# Side-chain swaps in a minibinder against an Rv3235 family protein

## The covered surface

The binder covers the edge and one face of a β-sheet in an Rv3235 family protein from Micrococcaceae. The target sequence may represent a single domain.

Target: MDRIFRRPAVTASERKTVLELSHAVSRAVFEIIAGYRSVGQLAFVMEPECVKKLRAQAILQTGGYTLQPEPGTSHGQVRSLHLWPTLSGAYECSVIVAFKHRVRAVALRIEPWHGRWQITNVEMI

Starting binder, 67 residues: NVIVSDGSEADQVQALLREVFSSGDKDRLHLKKIERVVENIARSNDDPEERARLEALLAIVRARLAQ

Modelled complex:
Amino acid sequence: MDRIFRRPAVTASERKTVLELSHAVSRAVFEIIAGYRSVGQLAFVMEPECVKKLRAQAILQTGGYTLQPEPGTSHGQVRSLHLWPTLSGAYECSVIVAFKHRVRAVALRIEPWHGRWQITNVEMI
Amino acid sequence: NVIVSDGSEADQVQALLREVFSSGDKDRLHLKKIERVVENIARSNDDPEERARLEALLAIVRARLAQ
């Protein structure tokens, strides 16, 4: 008997595309919250409600200003990324990001949308 | 499932949980999100020793939720 429920038909190319998107988004969301990146830079890959939520969080953090990054600003490094397909054709992703003095996590949901991949949920922990 | 890591994943999860619990966070919804993240990491880690450590950390989160 093969594996359990149903295995989605997933190509290596598809998985690589979603992995690269998830990796980039997981770093970018922390830069947005810190005020160093505009949420508009992710709008083309995020569902509008996710964009609204992320923008609101950034405004609360920065008072509505986009800060200029200074030389030597600490950047988060992805330490682990777990990506798995769902039965609905989406992907769920859990990412651990390490900073100089702390560790954060983010959970993403990625869904197919008009021949591309779109972030439909972002939860920062 | 894909893992991008340098070092022990269980060490990273332990550091995450230390920060969460030291903040005094009692929000049950926040703890449920953490439980989901740790559960998924534990299921997908292929190293038996790391998985055992991750499952122990998951049990700590679940015990906190039961309170």
């Amino acid at each position: 008997m093969d594996r359990i429920f149903r295995r989605p038909a997933v190509t290596a190319s598809e998985r690589k595309t979603v992995l690269e998107l998830s990796h980039a988004v997981s770093r970018a969301v922390f830069e947005i919250i810190a005020g160093y990146r505009s949420v508009g830079q992710l709008a083309f890959v995020m569902e509008p409600e996710c964009v609204k939520k992320l923008r609101a969080q950034a405004i609360l953090q920065t008072g509505g200003y986009t800060l200029q990054p200074e030389p030597g600003t600490s950047h988060g490094q992805v330490r682990s990324l777990h990506l798995w397909p769902t039965l609905s054709g989406a992907y769920e992703c859990s990412v651990i990001v390490a900073f100089k003095h702390r560790v954060r996590a983010v959970a993403l949901r990625i869904e197919p949308w008009h021949g591309r991949w779109q972030i439909t949920n972002v939860e920062m922990i | 499932n894909v893992i991008v890591s340098d070092g022990s994943e269980a060490d990273q999860v332990q550091a995450l949980l230390r920060e969460v619990f030291s903040s005094g966070d009692k929000d049950r919804l926040h703890l449920k999100k953490i439980e989901r993240v740790v559960e998924n990491i534990a299921r997908s880690n292929d190293d038996p020793e790391e998985r055992a450590r991750l499952e122990a950390l998951l049990a700590i989160v679940r015990a906190r939720l039961a309170q």

Initially, the binder's short strand pairs with target R79 and L81. Its first helix crosses target S80, H82, I96 and R102 to A105, and its second meets H82, I96, E123 and I125. All structures and binding effects are evaluated by computation, and none is measured. Each design applies two swaps to the binder and is compared with the parent sequence, the best one up to that point.

## The helices and the strand edge

In our computational screen, E9S with H30Q is predicted to strengthen binding greatly. Both swaps, one in each helix, give up contacts: the hydrogen bonds from E9 to target S80 and H82, and the contact of H30 with target I125. Meanwhile the binder strand rearranges, with V4 pairing with target L81 and D6 replacing S5 opposite target R79. The smaller serine may let the strand settle, although neither swap is isolated. This becomes the parent sequence.

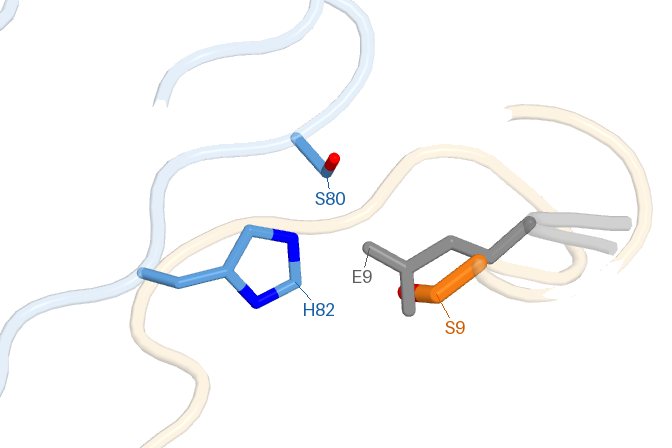
E9S beside target S80 and H82, with the old side chain gray, the new one orange and target residues blue. Each close-up shows one of several predicted models, with close polar atoms joined by dashes; the description keeps to bonds found in a majority of the models.

The predicted outcome of E19D with I41L is a large loss. In the parent, E19 in the first helix rests against target R102, and I41 in the second sits on target H82, S94 and I96. Aspartate shortens the reach and leucine moves the branch point, but the complex is too uncertain to show which matters.

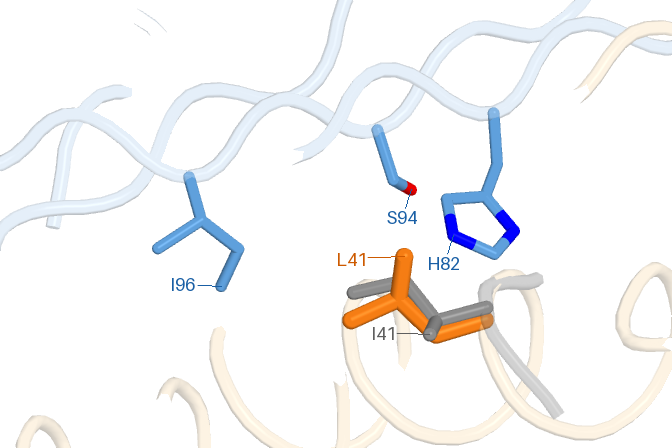
I41L with target H82, S94 and I96.

With E19Y and K33H, the binder is expected to hold the target far less firmly. No reliable arrangement emerges. The swaps remove an acid beside target R102 and the second-helix lysine that forms a salt bridge with target E123, so lost charge complementarity is a plausible cause.

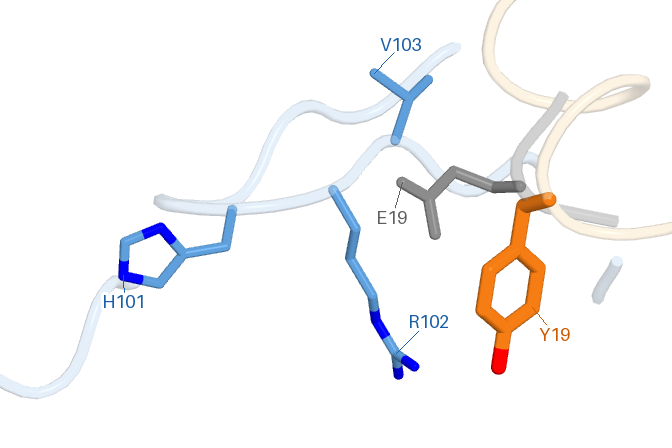
E19Y overlaid on the parent's pose, near target H101, R102 and V103.

S5T with Q12L is predicted to strengthen binding. In the strand, T5 makes a backbone hydrogen bond with target R79, which S5 only grazed, while D6 loses one. In the first helix, L12 gives up the glutamine's hydrogen bond to target S80 but still lies against R79 and I96. Binder E19 also gains a salt bridge with target R102. Threonine favors strands, and leucine suits isoleucine and the aliphatic stem of arginine, so either could help. Both are carried forward.

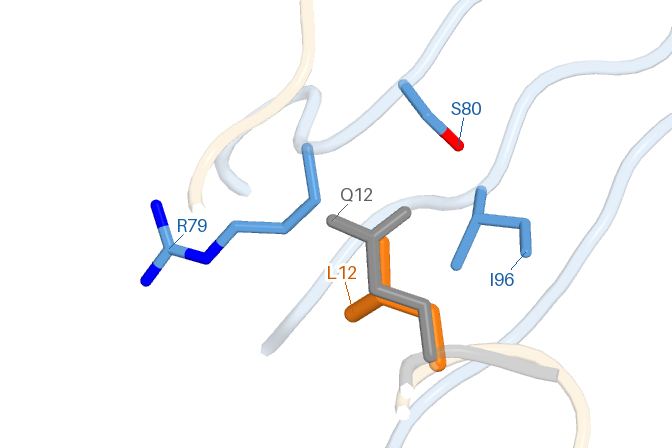
Q12L with target R79, S80 and I96.

## The amino terminus and the sheet face

For I3V with N40F, the computed outcome is a large loss. Strand residue 3 leaves target L19 and L81 for H82. In the second helix, N40 had hydrogen-bonded to target S94 and the backbones of H82 and E92, whereas F40 merely leans on W84 and E92. Binder V37 also loses its bond to target S94. The ring probably leaves these polar groups poorly satisfied.

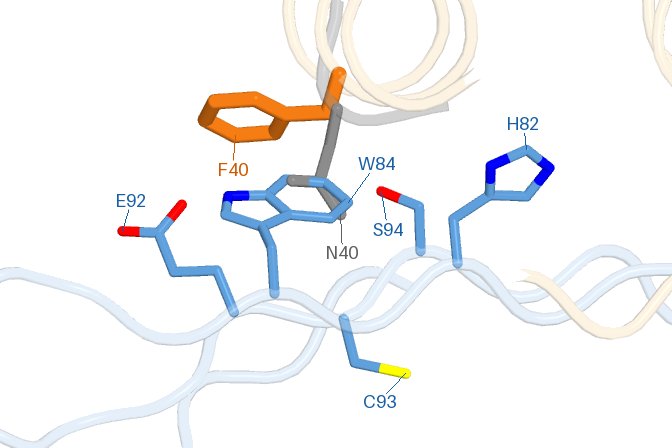
N40F among target H82, W84, E92, C93 and S94.

With N1D and A15F, the binder's modelled hold is far weaker. Terminal N1 had paired with the backbone of target L83, and A15 in the first helix had only brushed target V103. The added charge or the added bulk could be responsible, but no dependable complex is available to distinguish them.

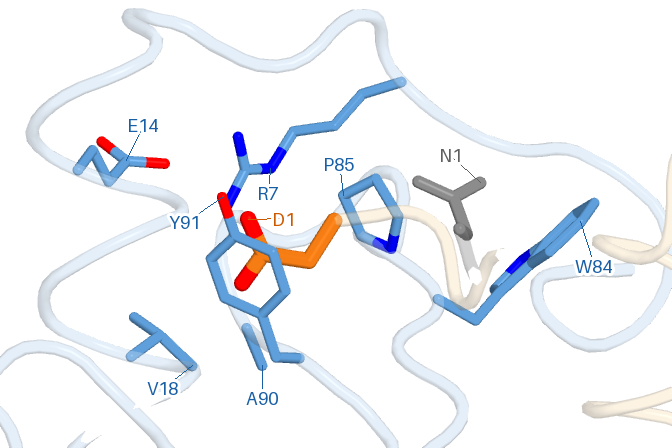
N1D overlaid on the parent's pose, near target R7, E14, W84 and P85.

In the screen, E19M with R36N is predicted to weaken binding sharply, leaving the binder's placement unresolved. Each swap removes a salt bridge, from binder E19 to target R102 and from R36, in the second helix, to target E92. Neutral side chains presumably serve these charged partners less well.

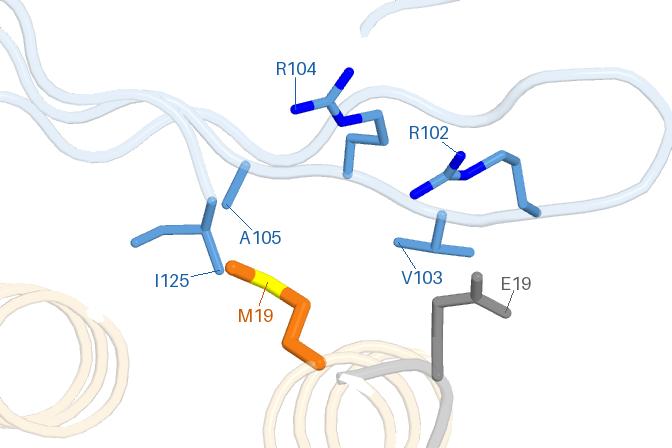
E19M overlaid on the parent's pose, near target R102 to A105 and I125.

The expected outcome of I34W with I41L is a large loss. In the parent, these second-helix isoleucines cover target I125 and the H82, S94 and I96 patch, respectively. The variant cannot be docked with confidence. Tryptophan may be too large, though I41L has now appeared in two designs with this result.

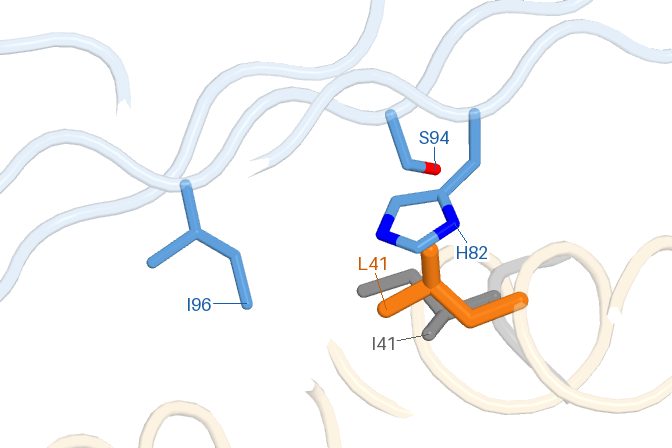
I41L overlaid on the parent's pose, above target H82, S94 and I96.

With V2Y and V13W, the binder is predicted to grip far less firmly. Strand residue 2 moves from target H82 to L19, H23, V78 and L81. In the first helix, where V13 scarcely reached target I96, W13 contacts S94, A105 and I125. However, the binder is displaced, losing the N1 pairing with target L83 and the L12 contact with target R79. The rings seem to find new partners at the expense of the original fit.

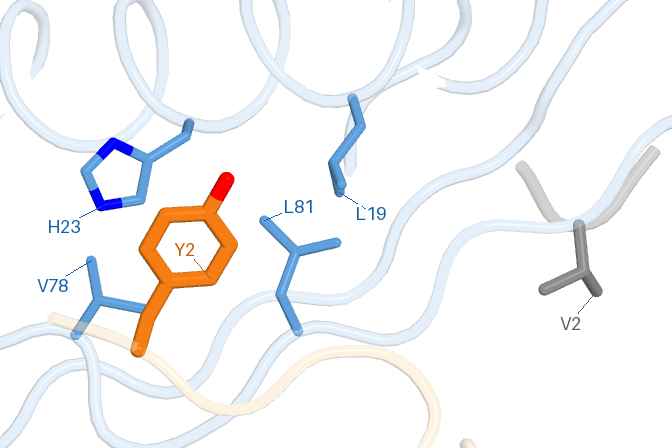
V2Y near target L19, H23, V78 and L81, with the parent binder overlaid on the new pose.

E19R with N40K is predicted to weaken binding severely, and yields no trustworthy complex. Arginine puts a like charge beside target R102, and lysine cannot both donate and accept hydrogen bonds as the amide of binder N40 can. Either could account for the result.

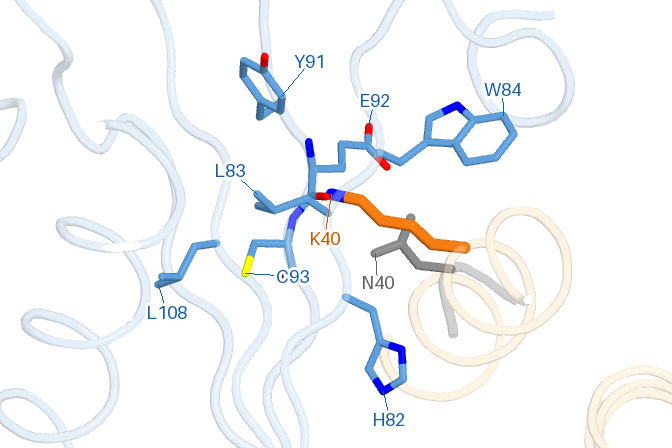
N40K overlaid on the parent's pose, near target H82, W84, E92 and C93.

The modelled outcome of D6H with K33Y is a large loss. Binder H6 lies against target R79 and pairs with its backbone, while Y33 touches target E123 and hydrogen-bonds to N121. Yet the salt bridges to R79 and E123 are both gone, as are the bonds from binder N40 to the target backbone. The new contacts apparently do not compensate.

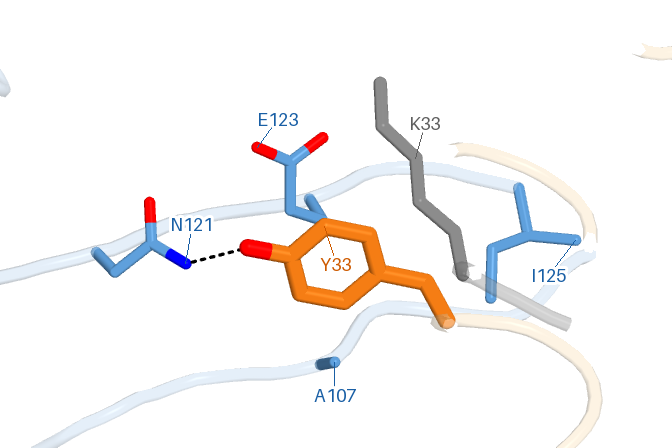
K33Y with target A107, N121, E123 and I125.

## The region around target H82

With I3V and S44T, the binder is expected to hold the target more firmly. In the second helix, T44 keeps the serine's hydrogen bond to target H82 and adds close contact with H82 and W84, plausibly through its extra methyl group. Binder V3 again moves from target L19 and L81 to H82, while V2 takes over the L83 pairing from N1 and touches target R15. This design becomes the parent sequence, and it suggests that N40F drove the earlier loss with I3V.

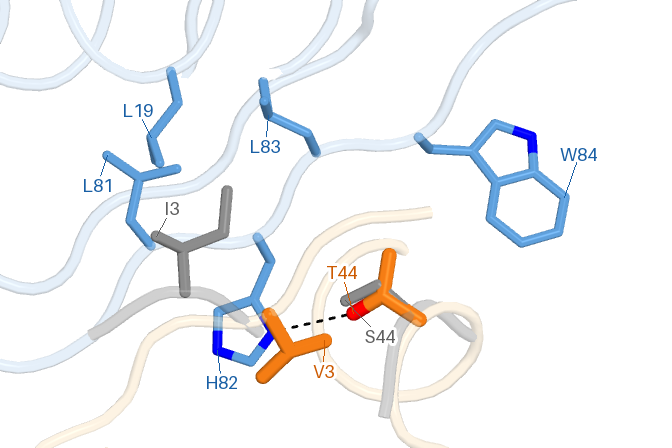
S44T and I3V with target L19, L81, H82, L83 and W84.

In the screen, N40F with I41L is predicted to weaken binding greatly. No convincing placement is found. The pair removes the asparagine's hydrogen bonds and reshapes the neighboring contact with target H82, S94 and I96, and both swaps have already accompanied large losses.

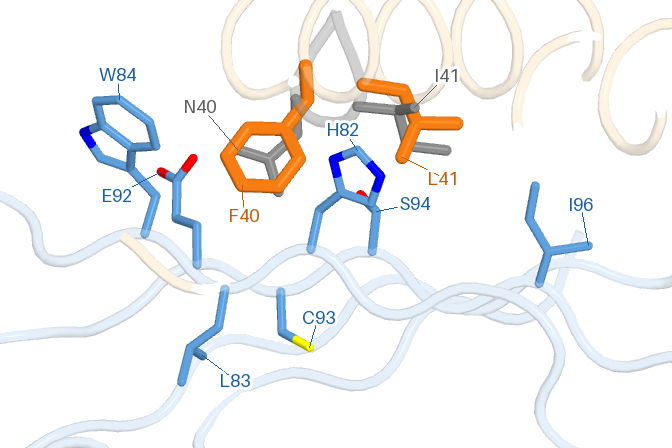
N40F and I41L near target H82, W84, E92, S94 and I96.

For V4I with N40F, the computed outcome is a large loss. Strand residue I4 keeps its pairing with target L81 and reaches L19. Binder F40 spreads over target H82, W84 and E92 to S94, but the asparagine's hydrogen bonds vanish, and binder R43 and T44 lose their snug fit against target W84 and H82, respectively. Broader contact at position 40 appears a poor substitute for polar bonds.

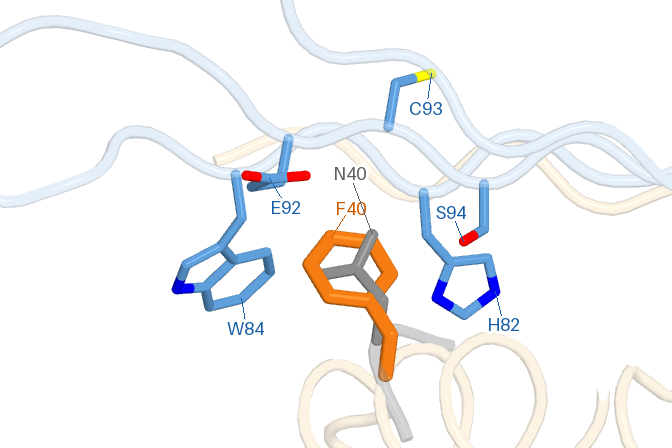
N40F against target H82, W84, E92, C93 and S94.

With L12I and E19M, the binder's predicted hold is much weaker, and its position uncertain. Isoleucine suits a helix less well than leucine and may fit differently against target R79 and I96. Methionine again removes the acid beside target R102. Their contributions cannot be separated.

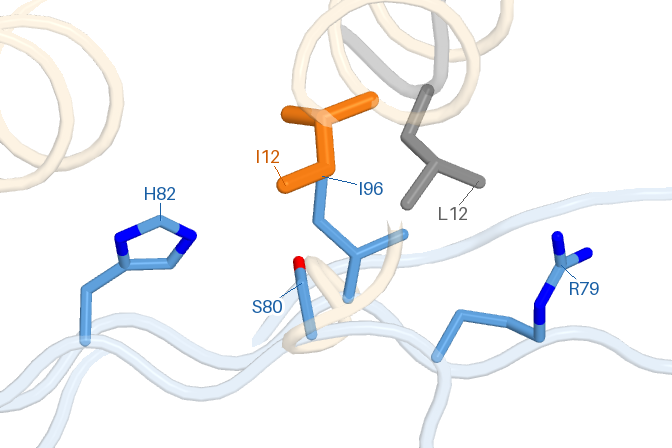
L12I overlaid on the parent's pose, near target R79, S80, H82 and I96.

S9E with N40F is predicted to weaken binding markedly. Where S9 bonded to target H82, the restored glutamate bonds to both S80 and H82, but binder V2 detaches from target R15 and L83. F40 again trades hydrogen bonds for ring contacts, so this result cannot be assigned to the glutamate.

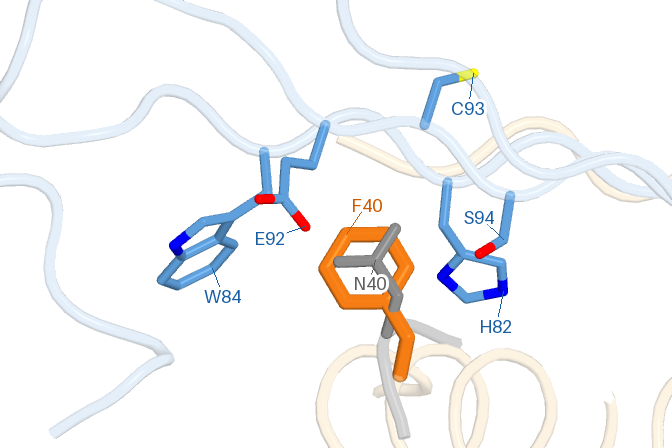
N40F beside target H82, W84, C93 and S94.

## The rim of the interface

The expected outcome of D6E with E19D is essentially no change, and the parent sequence is retained. Binder E6 preserves the backbone pairing and salt bridge with target R79. Binder D19 still meets target R102 and adds a hydrogen bond to the V103 backbone, while S9 loses its bond to target H82. Charge seems to matter more than length here, which points to I41L in the earlier E19D design, although that had a different parent.

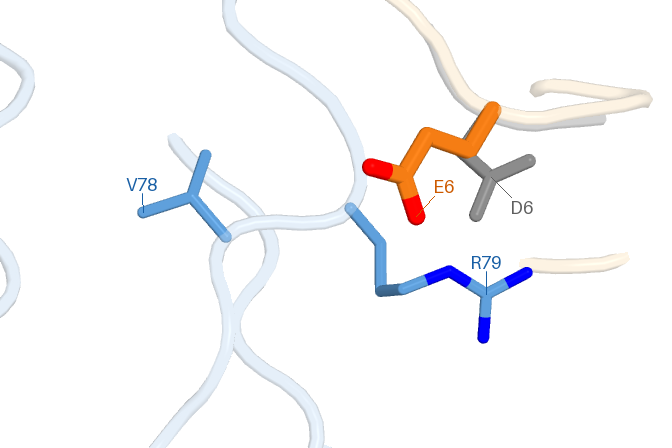
D6E with target V78 and R79.

With S9T and R43V, the binder is predicted to hold the target less firmly. T9 loses the serine's hydrogen bond to target H82, while V43 in the second helix still touches target W84, as the arginine did. Binder D6 loses its backbone pairing with target R79, and binder R36 approaches the like-charged target R3. Any of these changes may contribute.

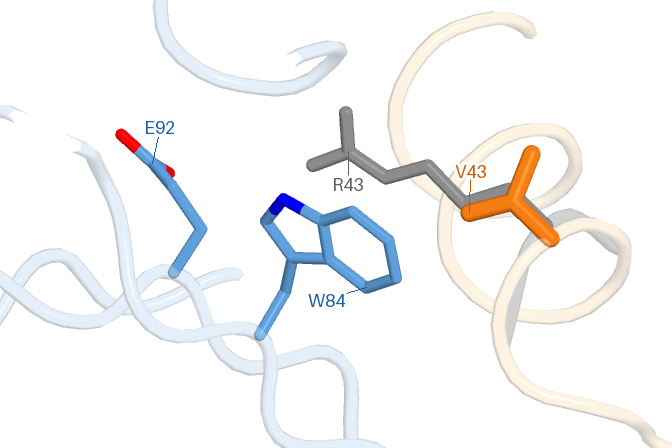
R43V with target W84 and E92.

In the screen, A15L with E19Y is predicted to weaken binding greatly, with no credible complex. Leucine adds bulk where alanine just reached target V103, and tyrosine removes the acid near target R102. Both changes echo earlier losses, but neither is isolated.

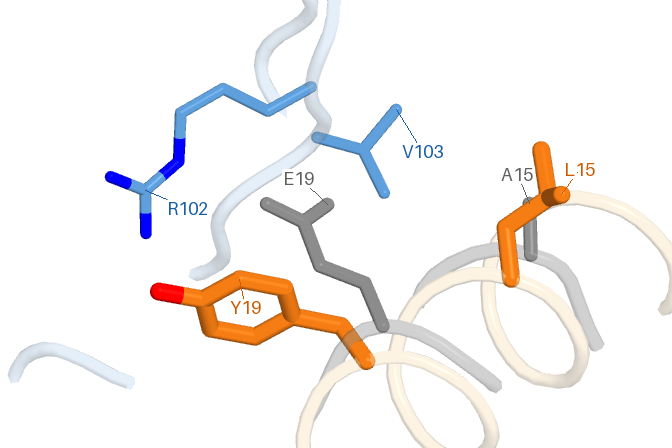
E19Y and A15L overlaid on the parent's pose, near target R102 and V103.

## The assembled interface

The best design carries I3V, S5T, E9S, Q12L, H30Q and S44T. It is predicted to bind far better than the starting binder, with a confidently modelled interface.

Final binder: NVVVTDGSSADLVQALLREVFSSGDKDRLQLKKIERVVENIARTNDDPEERARLEALLAIVRARLAQ

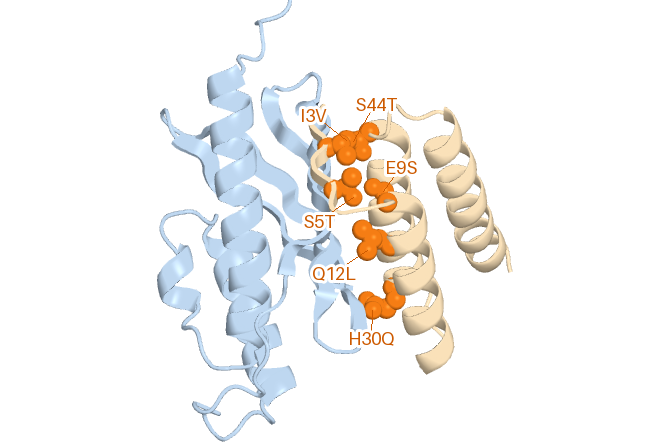
The final complex, with the target pale blue, the binder pale orange and side chains that differ from the start as orange spheres.

## What this surface asks of a binder

The predictions favor a binder strand that extends the target's sheet, with V2, V4 and D6 pairing with target L83, L81 and R79. On the sheet face they favor moderately sized nonpolar side chains: binder L12 and I41 around target I96, L16 over target V103 to A105, and I34 and V37 over target I125. Near target H82 they favor compact polar residues, namely binder S9, T44 and especially N40, which bonds to the target backbone and S94. At the rim they favor acids at binder positions 6 and 19, facing target R79 and R102, and bases at 33 and 36, facing target E123 and E92.

The predictions disfavor phenylalanine or lysine at binder position 40, leucine at 41, and removal of the rim charges. Added bulk at positions 2, 13, 15 and 34 also accompanies losses. Because the swaps come in pairs, these preferences are inferences, best supported where a result recurs with different partners, as for N40F, I41L and loss of the acid at position 19.